The starting design is a 70-residue minibinder with this sequence: SDEKVIRLGQEMPDYVLDNLASKEEIEAGLSFLQSLKEEYERKGNQRLVLFIEDAMEFYQDFLQMILEDQ

Its target is the large ribosomal subunit protein eL33y from Arabidopsis thaliana: MVKGRQGERVRLYVRGTILGYKRSKSNQYPNTSLVQIEGVNTQEEVNWYKGKRMAYIYKAKTKKNGSHYRCIWGKVTRPHGNSGVVRAKFTSNLPPKSMGSRVRVFMYPSNI

All structures and binding changes described here are computed predictions, not measurements.

The binder lays helices 1 and 3 across the target's strands and neighbouring loops. On helix 1, L17 rests against target I57, C71, W73 and F106, and D18 hydrogen-bonds to target W73. Helix 3 contributes the nonpolar F51, F58, F62, M65 and I66, while its acidic D54, E57 and D61 pair with target arginines. This design is the initial reference, and any design that improves on the reference replaces it.

Should I prioritize D54Y with D61Y when choosing which binders to make?

Prediction: No, deprioritize it; binding falls. In the reference, binder D54 forms salt bridges with target R9 and R11 and hydrogen-bonds to the backbone of target L12. Binder D61 pairs with target R102 and R104. Tyrosines remove the negative charges facing these arginines, a likely cause of the loss, though the new design cannot be placed reliably. Neither mutation is kept.

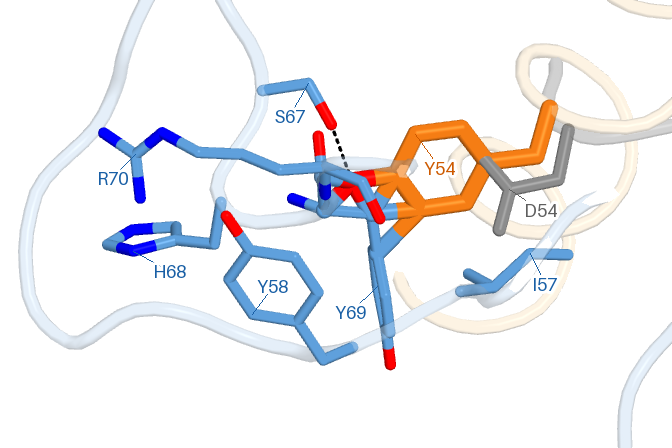
D54Y, with the old binder laid onto the new pose, shows the old side chain in gray, the new one in orange, and target I57, Y58, S67, H68, Y69 and R70 in blue. These views use one predicted model apiece and draw its polar contacts as dashes; the text counts only contacts that most of the models share.

Up, down or flat: how does Q10Y with I66F affect binding?

Prediction: Flat. Binder Q10, on helix 1, lies against target Y108, and binder I66, on helix 3, against target Y69. Aromatic rings could in principle stack on those tyrosines, but the modelled arrangement is too uncertain to tell. The reference stays.

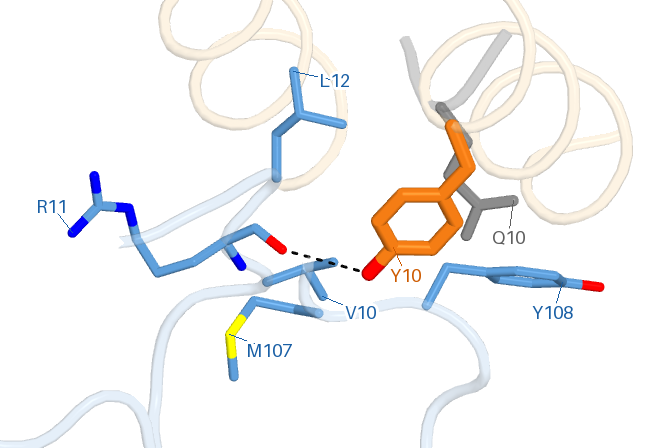
Q10Y is shown with target V10, R11, L12, M107 and Y108.

Does L20I weaken or strengthen the binder's association with the target?

Prediction: It probably weakens it. Binder L20 sits in the loop after helix 1 and touches target R70. Isoleucine branches closer to the backbone and may suit this loop less well, but there is no dependable structure to check that against. The mutation is dropped.

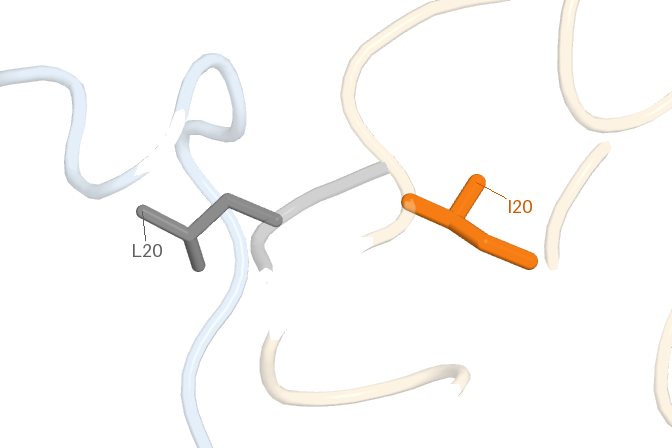
L20I is shown with the old binder laid onto the new pose and no target residue near enough to draw.

Do Q10H and D14T together affect how the binder binds?

Prediction: They seem to; binding improves slightly. Where binder Q10 met only target Y108, H10 also reaches target L12, F106 and M107 and hydrogen-bonds to the Y108 backbone. One turn along helix 1, T14 gives up the aspartate's salt bridge to target R53 and only grazes R53 and W73. The ring's broader contact may outweigh that loss, though the two effects cannot be separated. Both mutations enter the reference.

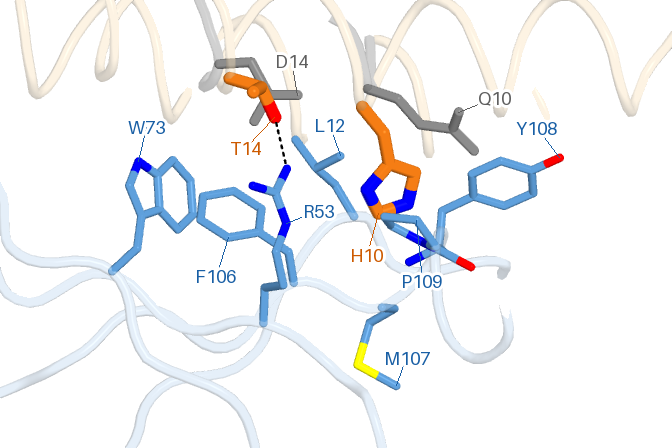
Q10H and D14T are shown with target L12, R53, W73, F106, M107 and Y108.

Does L20N with A55V strengthen binding to the target?

Prediction: Yes, by a large margin. In the binder's loop, N20 keeps the contact that leucine makes with target K64 in the current reference and adds a hydrogen bond to the backbone of target Y69. On helix 3, V55 settles against target L12, which alanine scarcely reached. The polar anchor, the fuller nonpolar packing or both could account for the gain. This design becomes the reference.

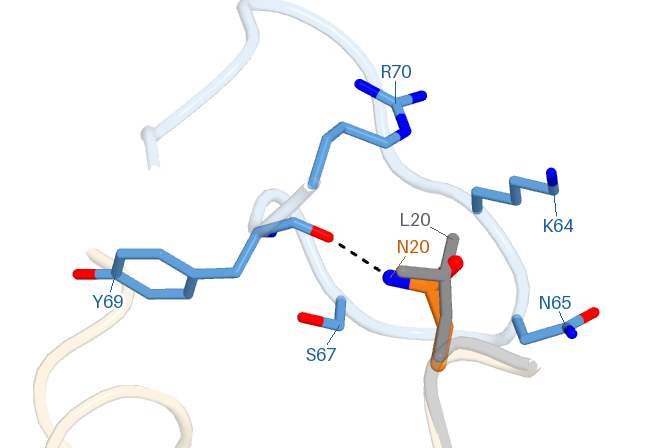
L20N is shown with target K64, N65, S67, Y69 and R70.

Should a design carrying P13A and F62R get priority?

Prediction: Yes; binding rises. Binder A13 touches target L12 just as proline did. Binder R62 only brushes target I57, S67 and Y69, whereas phenylalanine rested on Y69, and binder N20 loses its hydrogen bond. These contacts do not explain the gain. Removing a proline may steady helix 1, but that mutation is not tested alone. Both are carried forward.

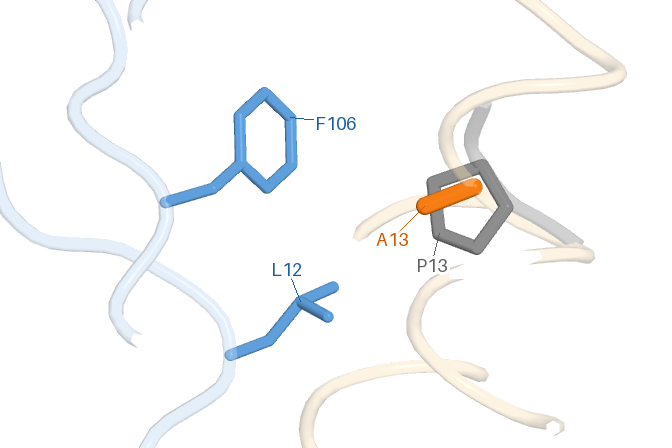
P13A is shown with target L12 and F106.

Is binding up, down or flat with N19Y and N20W?

Prediction: Down. Binder N19, at the end of helix 1, makes a backbone hydrogen bond to target N65, while Y19 finds no lasting partner. Binder W20 lies against target Y69, R70 and C71, a closer engagement than N20 has in the reference. However, binder D69 loses its salt bridge to target K59 and its packing on target H68 and Y69. The bulky rings may gain local contact at the expense of helix 3. The reference is unchanged.

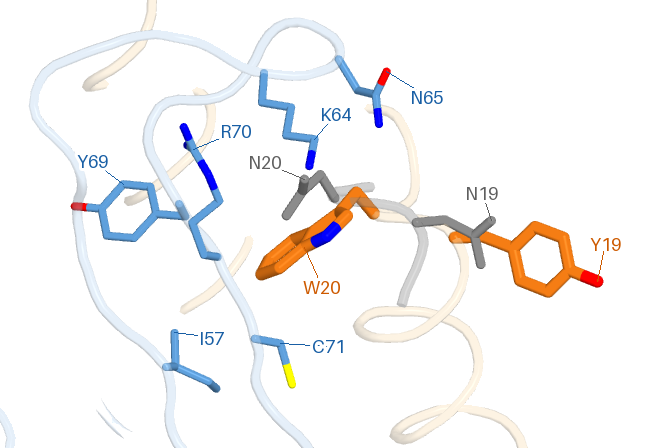
N19Y and N20W are shown with target I57, K64, N65, Y69, R70 and C71.

Does E3L with D18F weaken or strengthen the association?

Prediction: It weakens it greatly. On helix 1, E3 only skims target I112, while D18 hydrogen-bonds to target W73. A phenylalanine side chain cannot accept that bond, and both mutations remove negative charge from a binder facing a basic surface. Either effect might matter, but the new design's position is unresolved. Both mutations are discarded.

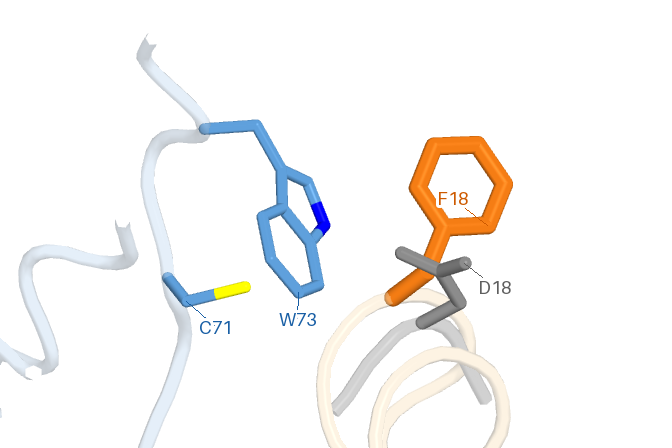
D18F is shown with target C71 and W73.

Does combining H10I with D69Y make a difference to binding?

Prediction: It seems to; binding weakens sharply. On helix 1, H10 touches target F106 in the reference, and I10 touches target Y108 instead. At the end of helix 3, D69 has a salt bridge to target K59 and hydrogen bonds to target H68. The tyrosine replacing it still contacts both, but offers only a neutral hydrogen bond to K59. Binder D54 also loses its salt bridge to target R9, so poorer charge pairing is a plausible cause. The reference stands.

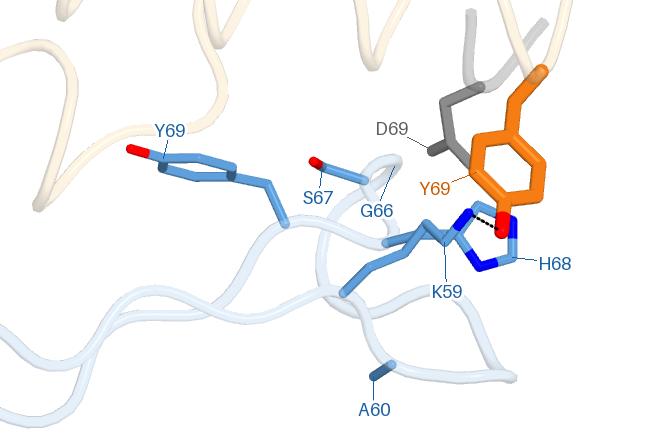
The binder's D69Y is shown with target K59, A60, G66, S67, H68 and Y69.

Does F51I with D54K strengthen binding?

Prediction: No, binding gets much weaker. These helix 3 neighbours share one target loop: binder F51 covers target V10, R11 and L12, while binder D54 pairs with target R9 and R11. Isoleucine offers less surface, and lysine would bring a positive charge toward the arginines. This is an inference from the reference, since the new design has no trustworthy placement. Neither mutation is kept.

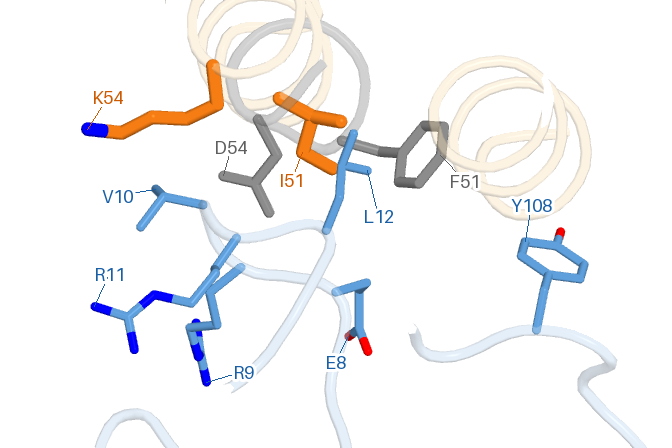
F51I and D54K are shown with target E8, R9, V10, R11, L12 and Y108.

Should I prioritize R62I when deciding what to make?

Prediction: Yes, prioritize it; binding rises. On helix 3, I62 packs against target I57 and Y69, which arginine only brushed. A compact nonpolar side chain appears to suit this patch, and here the gain belongs to a single mutation. Helix 1 also gains hydrogen bonds, from E3 to target Y108 and from the V16 backbone to target Y69. This design is the new reference.

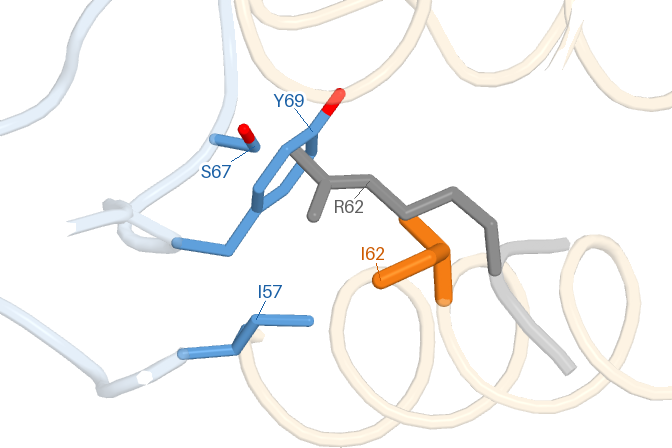
R62I is shown with target I57, S67 and Y69.

Up, down or flat: what do H10Y and D61E do to binding?

Prediction: Slightly down. Binder H10 rests on target L12 and Y108. Y10 leaves L12, spreads over target F106, Y108 and P109, and hydrogen-bonds to target R53 and the Y108 backbone. On helix 3, E61 retains the salt bridge to target R104 and adds a hydrogen bond to target Y13. Binder D69 loses its bond to the target H68 backbone, but the contacts overall do not clearly explain the dip. The reference stays.

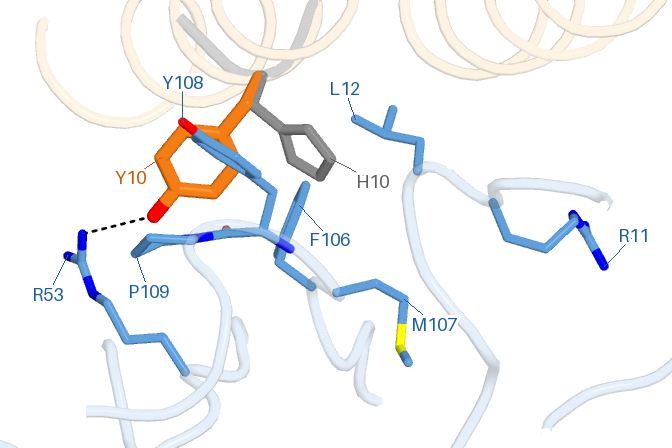
H10Y is shown with target L12, R53, F106, Y108 and P109.

Does I62R with I66V weaken or strengthen the association?

Prediction: It does neither. Binder R62 again makes only glancing contact with target I57, S67 and Y69. Further along helix 3, the shorter V66 loses isoleucine's hold on target S67 and Y69. New hydrogen bonds, from binder T14 to target R53 and from binder N20 to the target K64 backbone, may compensate. Isoleucine's advantage at binder position 62 thus seems to depend on context. The reference keeps both isoleucines.

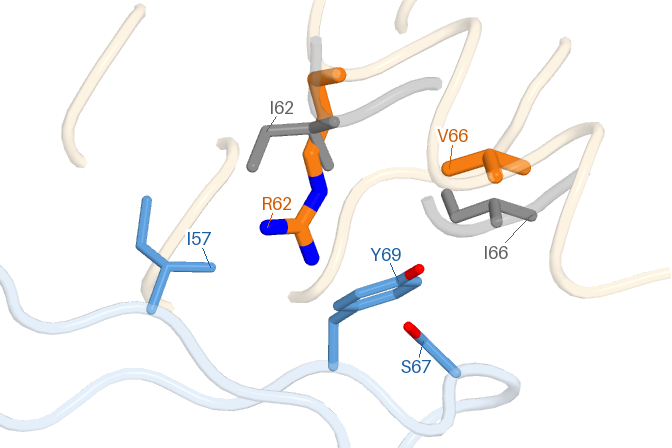
I62R and I66V are shown with target I57, S67 and Y69.

Do R7I and N20R together affect how the binder binds?

Prediction: They seem to; binding weakens slightly. On helix 1, I7 keeps arginine's contact with target I112 and adds target Y108. In the loop, R20 still touches target Y69 but loses the hydrogen bonds N20 made to target N65 and Y69. It also brings positive charge close to target K64 and R70, and that repulsion may contribute. Neither mutation is carried forward.

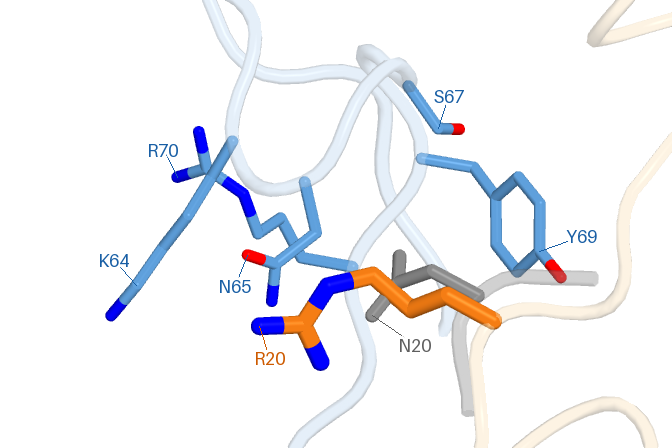
N20R is shown with target K64, N65, S67, Y69 and R70.

The best design overall is the reference established by R62I: SDEKVIRLGHEMATYVLDNNASKEEIEAGLSFLQSLKEEYERKGNQRLVLFIEDVMEFYQDILQMILEDQ

It differs from the start by Q10H, P13A, D14T, L20N, A55V and F62I. It is predicted to bind far better, and its interface is modelled with confidence.

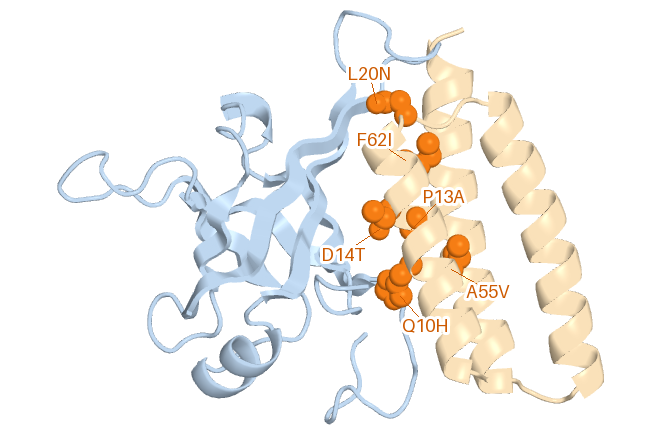
The whole final complex shows the target in pale blue, the binder in pale orange, and side chains that differ from the start as orange spheres.

For this target, the predictions favor a nonpolar core bordered by acidic side chains. Binder L17 and F58, never varied here, cover the strands around target I57 and F106. Aromatic F51 and compact V55 on the binder meet the loop around target L12, and binder I62 fits against target I57 and Y69, although arginine is tolerated there in some designs. At the edges, binder D54 pairs with target R9 and R11, D61 with target R104, and E68 and D69 with target K59, while D18 hydrogen-bonds to target W73. The favored designs also carry histidine at binder position 10, helix-friendly alanine at 13 and a small, neutral hydrogen-bonding residue at 20.

The predictions disfavor designs that replace the binder's interface aspartates with aromatic or positive residues, or that put tryptophan or arginine at position 20. Most of these preferences come from paired mutations, so they apply more firmly to the combinations than to any one residue.